Substitutions in a minibinder for a HicB-like antitoxin

The starting design is a helical minibinder of 93 residues, lying against helices, strands and loops of its target, a HicB-like antitoxin of toxin-antitoxin system domain-containing protein. Every structure and binding effect described here comes from computation, not experiment.

Target sequence, possibly one domain of the protein: MLFKVVLRPDLEDGGFNVSCPALPGCHSQGETEEEAIDNIKDAILGCLEALNQRAQVHDQTEKVVEVALG

Starting binder: SEERRRLIEEAFDLLRKMRALFEEGAKKEDLAVDKEELKRLKKEAFQLFFDADEAGAKDVAKVVAPAIIALWASPKKNLRYIKDAEEELRRLQ

Modelled complex:
């Protein structure tokens, strides 16, 4: 699965800021493009883990099931 | 509201823990931080962002997002990002 990220040079402090539009709040930075990309990969995984932990049932007619995407 | 106030206090607490972590790391020759505490704070930051967003506290969520950047920021930037987030958070009180 691929995520699009927006890479933006930090013209004031140097380095790069990165955001993942599909995941609001998912940001990172790095001093090089390569570092920033590695960091956003880590941030995406952490963000998805946090979102998964938030899945809750609202009443006893609902259940949580896990699915693998291949 | 009481939930918004609680979220603001949690954001200050997150920033305080982040500052403590990075200030302790800055005293070391290799600038190393406690990796398990960092991992814990990253999880806490994402959950706080989502708590604020779900509660409709968009202004708090906007402050937590740059705090998340600081958790991946280089040693020369991370304390400034924390300071900026603290200043913005005070404006919400």
């Amino acid at each position: 699965m691929l995520f699009k990220v927006v890479l933006r040079p930090d013209l004031e402090d140097g380095g790069f800021n990165v955001s993942c539009p599909a995941l609001p709040g998912c940001h990172s930075q790095g001093e090089t493009e390569e570092e920033a990309i590695d960091n956003i990969k880590d941030a995406i995984l952490g963000c998805l883990e946090a979102l998964n932990q938030r899945a809750q049932v609202h009443d006893q007619t609902e259940k949580v099931v896990e699915v693998a995407l291949g | 509201s009481e939930e918004r106030r609680r979220l603001i206090e949690e954001a200050f607490d997150l920033l305080r823990k982040m500052r403590a972590l990075f200030e302790e790391g800055a005293k070391k020759e290799d600038l190393a931080v406690d990796k398990e505490e960092l991992k814990r704070l990253k999880k806490e930051a994402f959950q706080l962002f989502f708590d604020a967003d779900e509660a409709g506290a968009k202004d708090v969520a906007k402050v937590v997002a740059p705090a998340i950047i600081a958790l991946w920021a280089s040693p020369k930037k991370n304390l400034r990002y924390i300071k900026d987030a603290e200043e913005e958070l005070r404006r919400l009180q």

The binder's second helix lays F46, F49 and F50 over a largely nonpolar target patch that includes P24, G25, C47, A50 and L51. Binder Q47, D51 and E54 gather around target R54. Binder I69 and W72, in the third helix, meet the target strand from H27 to Q29, while the following loop and fourth helix face the target's acidic D10, D13 and E31.

Each variant makes one substitution in the incumbent, the best binder so far.

1. Problem: Determine whether binding rises after changing F to N at position 50. Solution: No, predicted binding falls sharply, and the starting design stays. In the second helix, phenylalanine rests against target C47, L51 and R54. Asparagine hydrogen-bonds to target R54 and the A50 backbone but leaves C47 and L51, and binder F46 and Q47 lose contact with target A50. The new polar bonds seem a poor exchange for nonpolar packing.

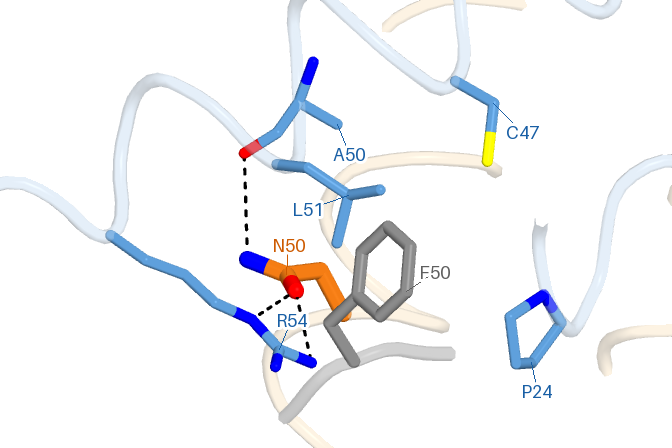
F to N at position 50, with the old side chain gray, the new one orange, and target P24, C47, A50, L51 and R54 blue. Here and below, any dashes link polar atoms that lie close in one sampled model; the description keeps to bonds found in a majority of the models.

2. Problem: Can you tell me whether binding gets worse or better with K to M at position 43? Solution: Better, most likely, and this variant becomes the incumbent. Lysine in the second helix only grazes target E49, whereas methionine settles against E49, A50 and Q53. Its flexible, uncharged side chain probably covers this face of the target helix more effectively.

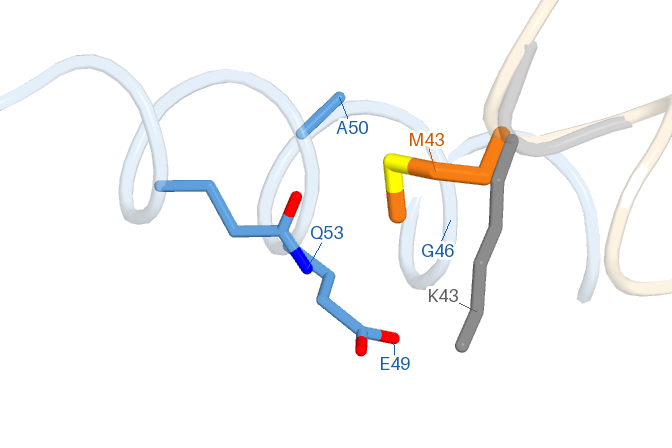
K to M at position 43, with target G46, E49, A50 and Q53.

3. Problem: Predict the outcome of A to Y at position 73 on complex formation. Solution: Complex formation is predicted to be disfavoured, so alanine stays. This loop alanine lightly touches target Q29, while tyrosine finds no lasting contact. The ring may be too bulky to fit there, though the contacts alone do not establish the cause.

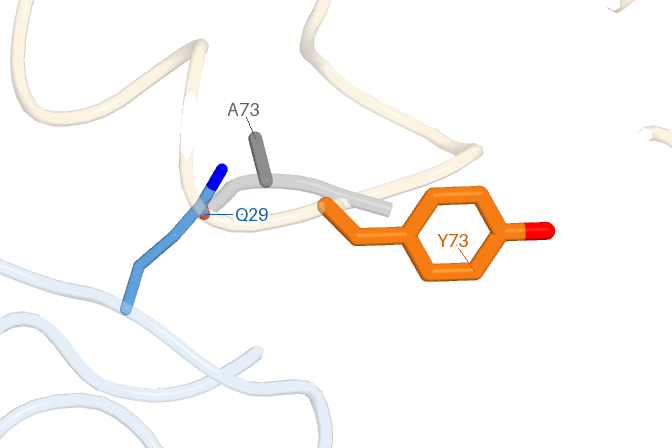
A to Y at position 73, with target Q29.

4. Problem: Is the variant with F to A at position 46 predicted to bind more strongly? Solution: No, it appears weaker in the model and is set aside. From the second helix, the ring covers target A43, G46, C47 and A50, but alanine only brushes A50. Such small target residues leave a shallow surface that probably needs a large side chain to fill it.

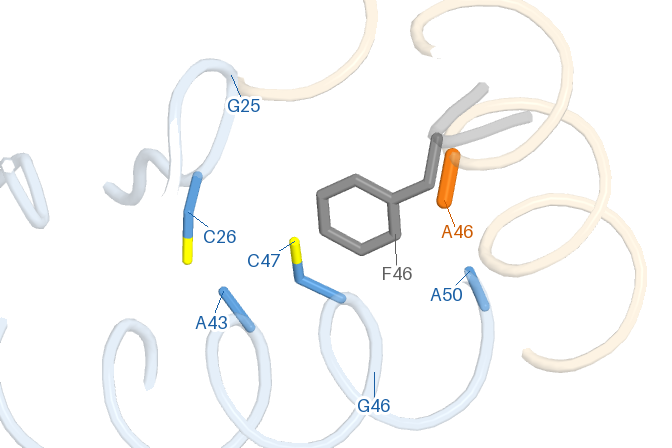
F to A at position 46, with target A43, G46, C47 and A50.

5. Problem: I only have budget for variants that improve binding. Does K to R at position 42 qualify? Solution: It doesn't; predicted binding is about flat, and lysine stays. Both side chains form a salt bridge from the second helix to target D42, suggesting that either source of positive charge serves.

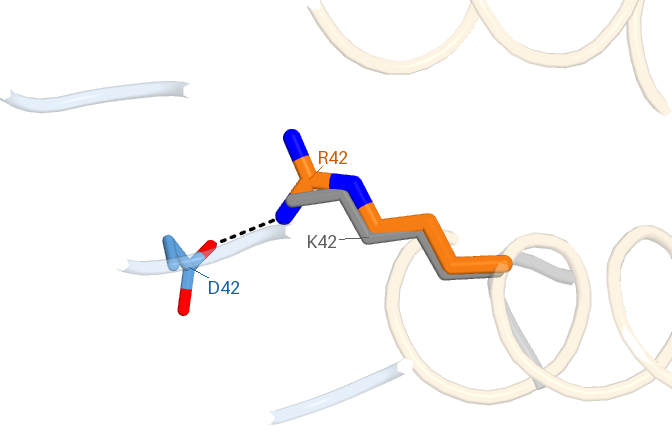
K to R at position 42, with target D42.

6. Problem: Determine whether binding rises after changing D to Q at position 51. Solution: No, it is predicted to fall, and the incumbent stands. Aspartate in the second helix forms a salt bridge with target R54, which neutral glutamine scarcely reaches. Losing the charge pair is the likely cost.

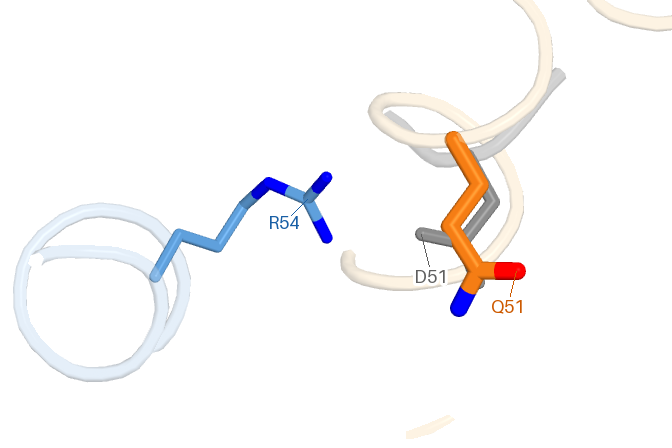
D to Q at position 51, with target R54.

7. Problem: Can you tell me, please, whether binding gets worse or better with D to R at position 84? Solution: Better, according to the prediction, and R84 joins M43 in the incumbent. Aspartate in the fourth helix has no stable partner, while arginine forms a salt bridge with target D13. A long, positive side chain plausibly suits this acidic region. Other contacts shift too: binder W72 gains a hydrogen bond between its backbone and that of target Q29, and binder Q47 loses its bond to target Q53.

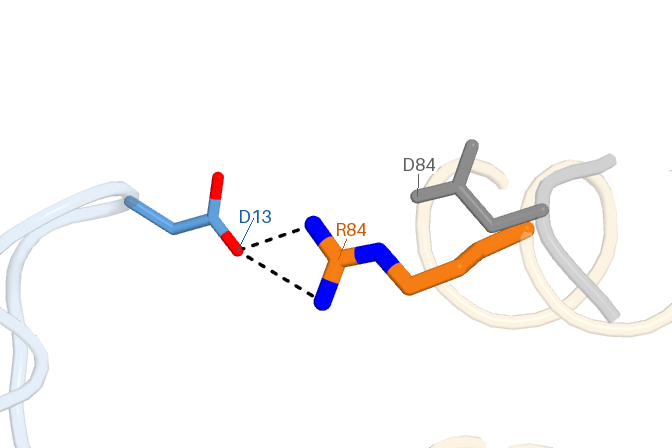
D to R at position 84, with target D13.

8. Problem: Predict how S to R at position 74 affects complex formation. Solution: It is predicted to leave complex formation about unchanged, so serine stays. Both residues touch target E31 from the binder loop. Arginine adds a salt bridge to target E35, but the backbone hydrogen bonds from binder positions 72 and 74 to target Q29 disappear. Gain and loss may cancel.

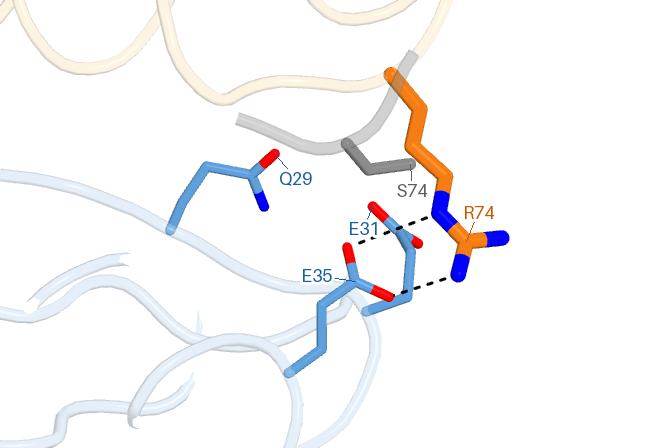
S to R at position 74, with target Q29, E31 and E35.

9. Problem: Is the variant with F to N at position 49 predicted to bind more strongly? Solution: No, it is expected to bind more weakly and is dropped. Phenylalanine in the second helix lies against target loop residues P24 and G25. Asparagine trades that packing for a hydrogen bond to the P24 backbone, which apparently offers less than a ring resting on proline.

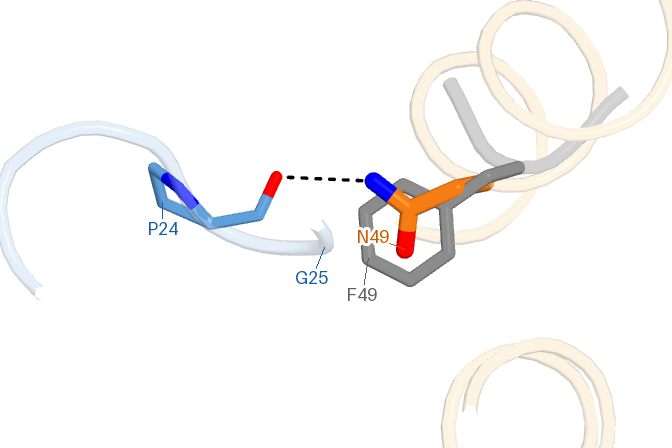
F to N at position 49, with target P24 and G25.

10. Problem: My budget covers only variants that improve binding. Does F to Y at position 49 qualify? Solution: It doesn't; computed binding is essentially flat, and phenylalanine remains. Tyrosine keeps the packing against target P24 and G25. The shared aromatic ring seems to be what matters, with little added by the hydroxyl.

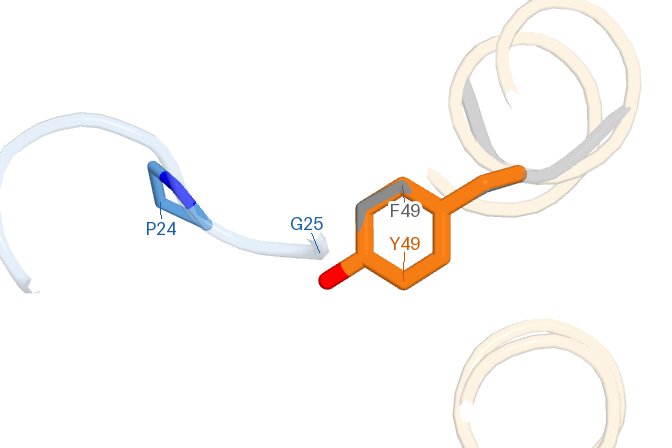
F to Y at position 49, with target P24 and G25.

11. Problem: Determine whether binding rises after changing Q to S at position 47. Solution: No, predicted binding falls steeply, so glutamine stays. From the second helix, it packs against target A50 and R54 and hydrogen-bonds to R54 and the A50 backbone. Serine offers only a bond from its own backbone to R54, and binder M43 loses touch with target Q53. Serine is probably too short to span the site.

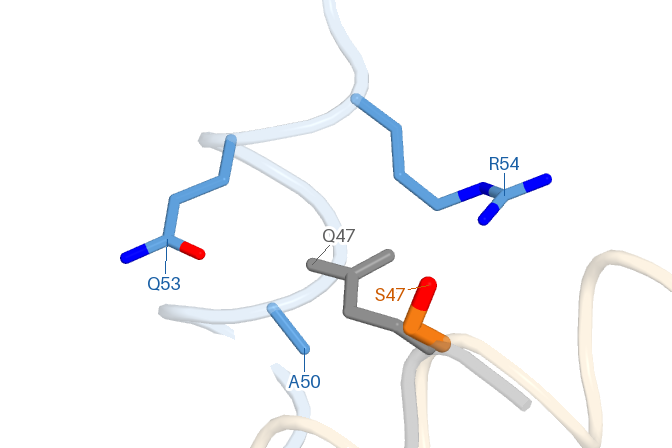
Q to S at position 47, with target A50, Q53 and R54.

12. Problem: Can you tell me whether binding gets worse or better with R to V at position 80? Solution: Most likely better, as modelled, and V80 is carried forward with M43 and R84. Valine in the fourth helix still touches target D13 but gives up arginine's salt bridge to it. Meanwhile, binder R84 gains a salt bridge to target D10, and binder I68 and I69 gain packing against target H27 and Q29, respectively. A smaller, neutral neighbour may free R84 to engage the acidic patch.

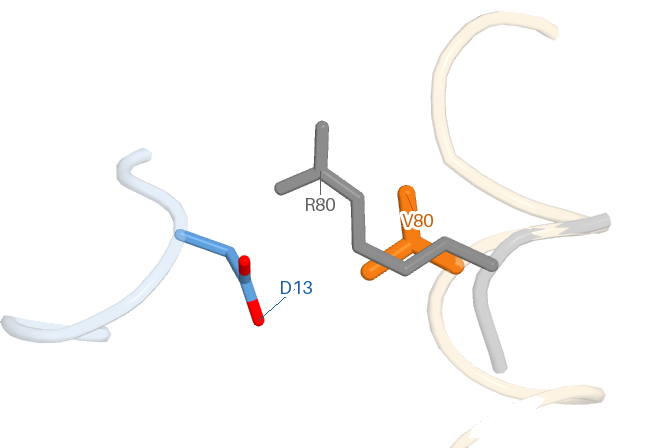
R to V at position 80, with target D13.

13. Problem: Predict the outcome of I to T at position 69 on complex formation. Solution: Complex formation is predicted to be largely unaffected, and isoleucine stays. It packs from the third helix against target H27 and Q29, whereas threonine only skims N17, H27, S28 and Q29. This particular packing appears to contribute little.

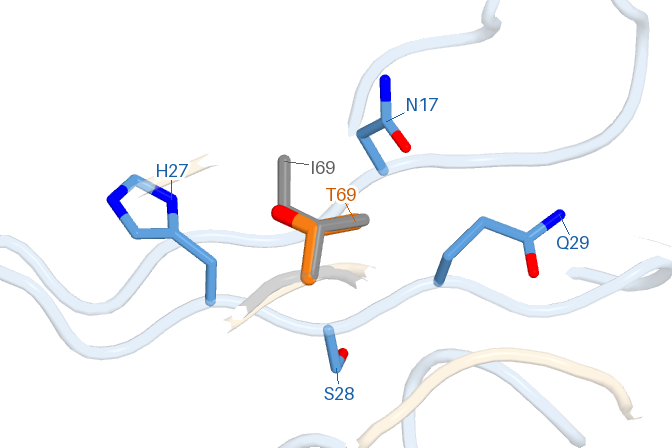
I to T at position 69, with target N17, H27, S28 and Q29.

14. Problem: Is the variant with F to W at position 50 predicted to bind more strongly? Solution: No, its modelled binding is weaker, and the incumbent holds. Tryptophan keeps target L51 and R54 and reaches P24, but loses C47, while binder F46 loses target C26. Asparagine here also gives up C47, suggesting that phenylalanine has the shape this site needs.

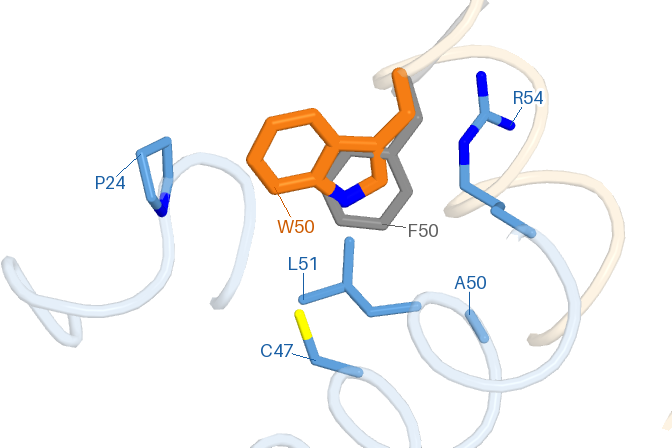
F to W at position 50, with target P24, C47, A50, L51 and R54.

15. Problem: I can only fund variants that improve binding. Does I to L at position 68 qualify? Solution: It doesn't; predicted binding goes down, so isoleucine remains. In the third helix it touches target G25 and H27, while leucine keeps only G25. Binder I69, V80 and R84 also lose contacts with target Q29, D13 and D10, respectively. The side chains are equal in size, so their branching may affect how this region seats.

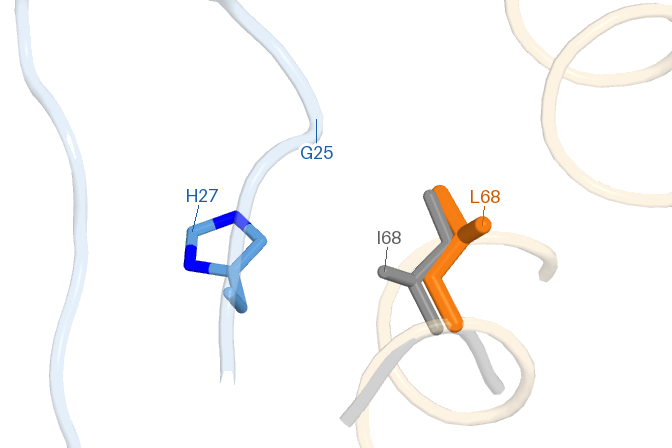
I to L at position 68, with target G25 and H27.

16. Problem: Determine whether binding rises after changing R to N at position 84. Solution: No, it is computed to fall, and arginine stays. The incumbent's arginine forms salt bridges with target D10, E12 and D13, but asparagine makes no persistent contact. Like the original aspartate, it probably lacks the necessary reach and positive charge.

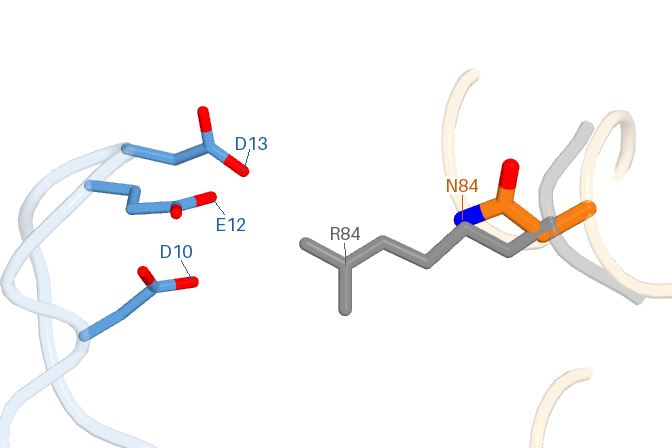
R to N at position 84, with target D10, E12 and D13.

17. Problem: Can you tell me whether binding gets worse or better with R to K at position 84? Solution: Most likely neither, by prediction, so the incumbent is kept. Lysine retains the salt bridges to target E12 and D13 while losing D10. A long, positively charged side chain seems sufficient.

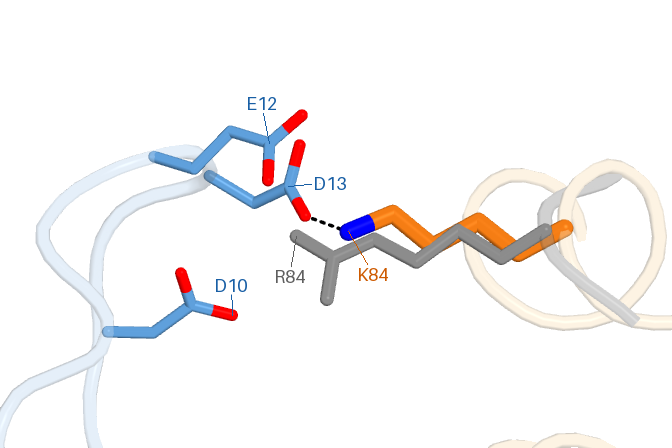
R to K at position 84, with target D10, E12 and D13.

The best design overall is variant 12, combining K to M at position 43, R to V at position 80 and D to R at position 84. Its predicted binding is far better than that of the starting design, and its interface is modelled with confidence.

Final binder: SEERRRLIEEAFDLLRKMRALFEEGAKKEDLAVDKEELKRLKMEAFQLFFDADEAGAKDVAKVVAPAIIALWASPKKNLVYIKRAEEELRRLQ

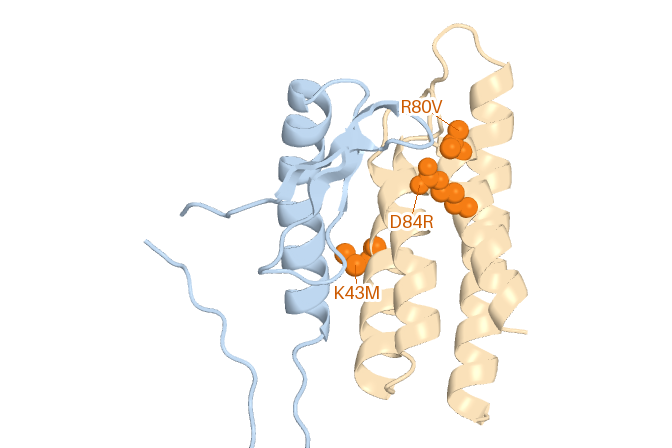
The final complex, with the target pale blue, the binder pale orange and the side chains that differ from the start as orange spheres.

The predictions favour a second helix that covers the target's nonpolar patch, with phenylalanine at binder positions 46 and 50, phenylalanine or tyrosine at 49, and methionine alongside at 43. They also favour binder Q47 and D51 around target R54, and accept lysine or arginine at 42 opposite target D42. Near the target strand they prefer isoleucine at binder position 68, while 69 tolerates threonine. Binder W72 and K77 also sit in the interface, but no variant tests them. Facing target D10, E12 and D13, the preferred arrangement is arginine or lysine at binder position 84 with valine at 80.

The predictions weigh most heavily against asparagine at binder position 50 and serine at 47. They also argue against removing the rings at 46 or 49, placing larger aromatic side chains at 50 or 73, using leucine at 68, and neutralising 51 or 84.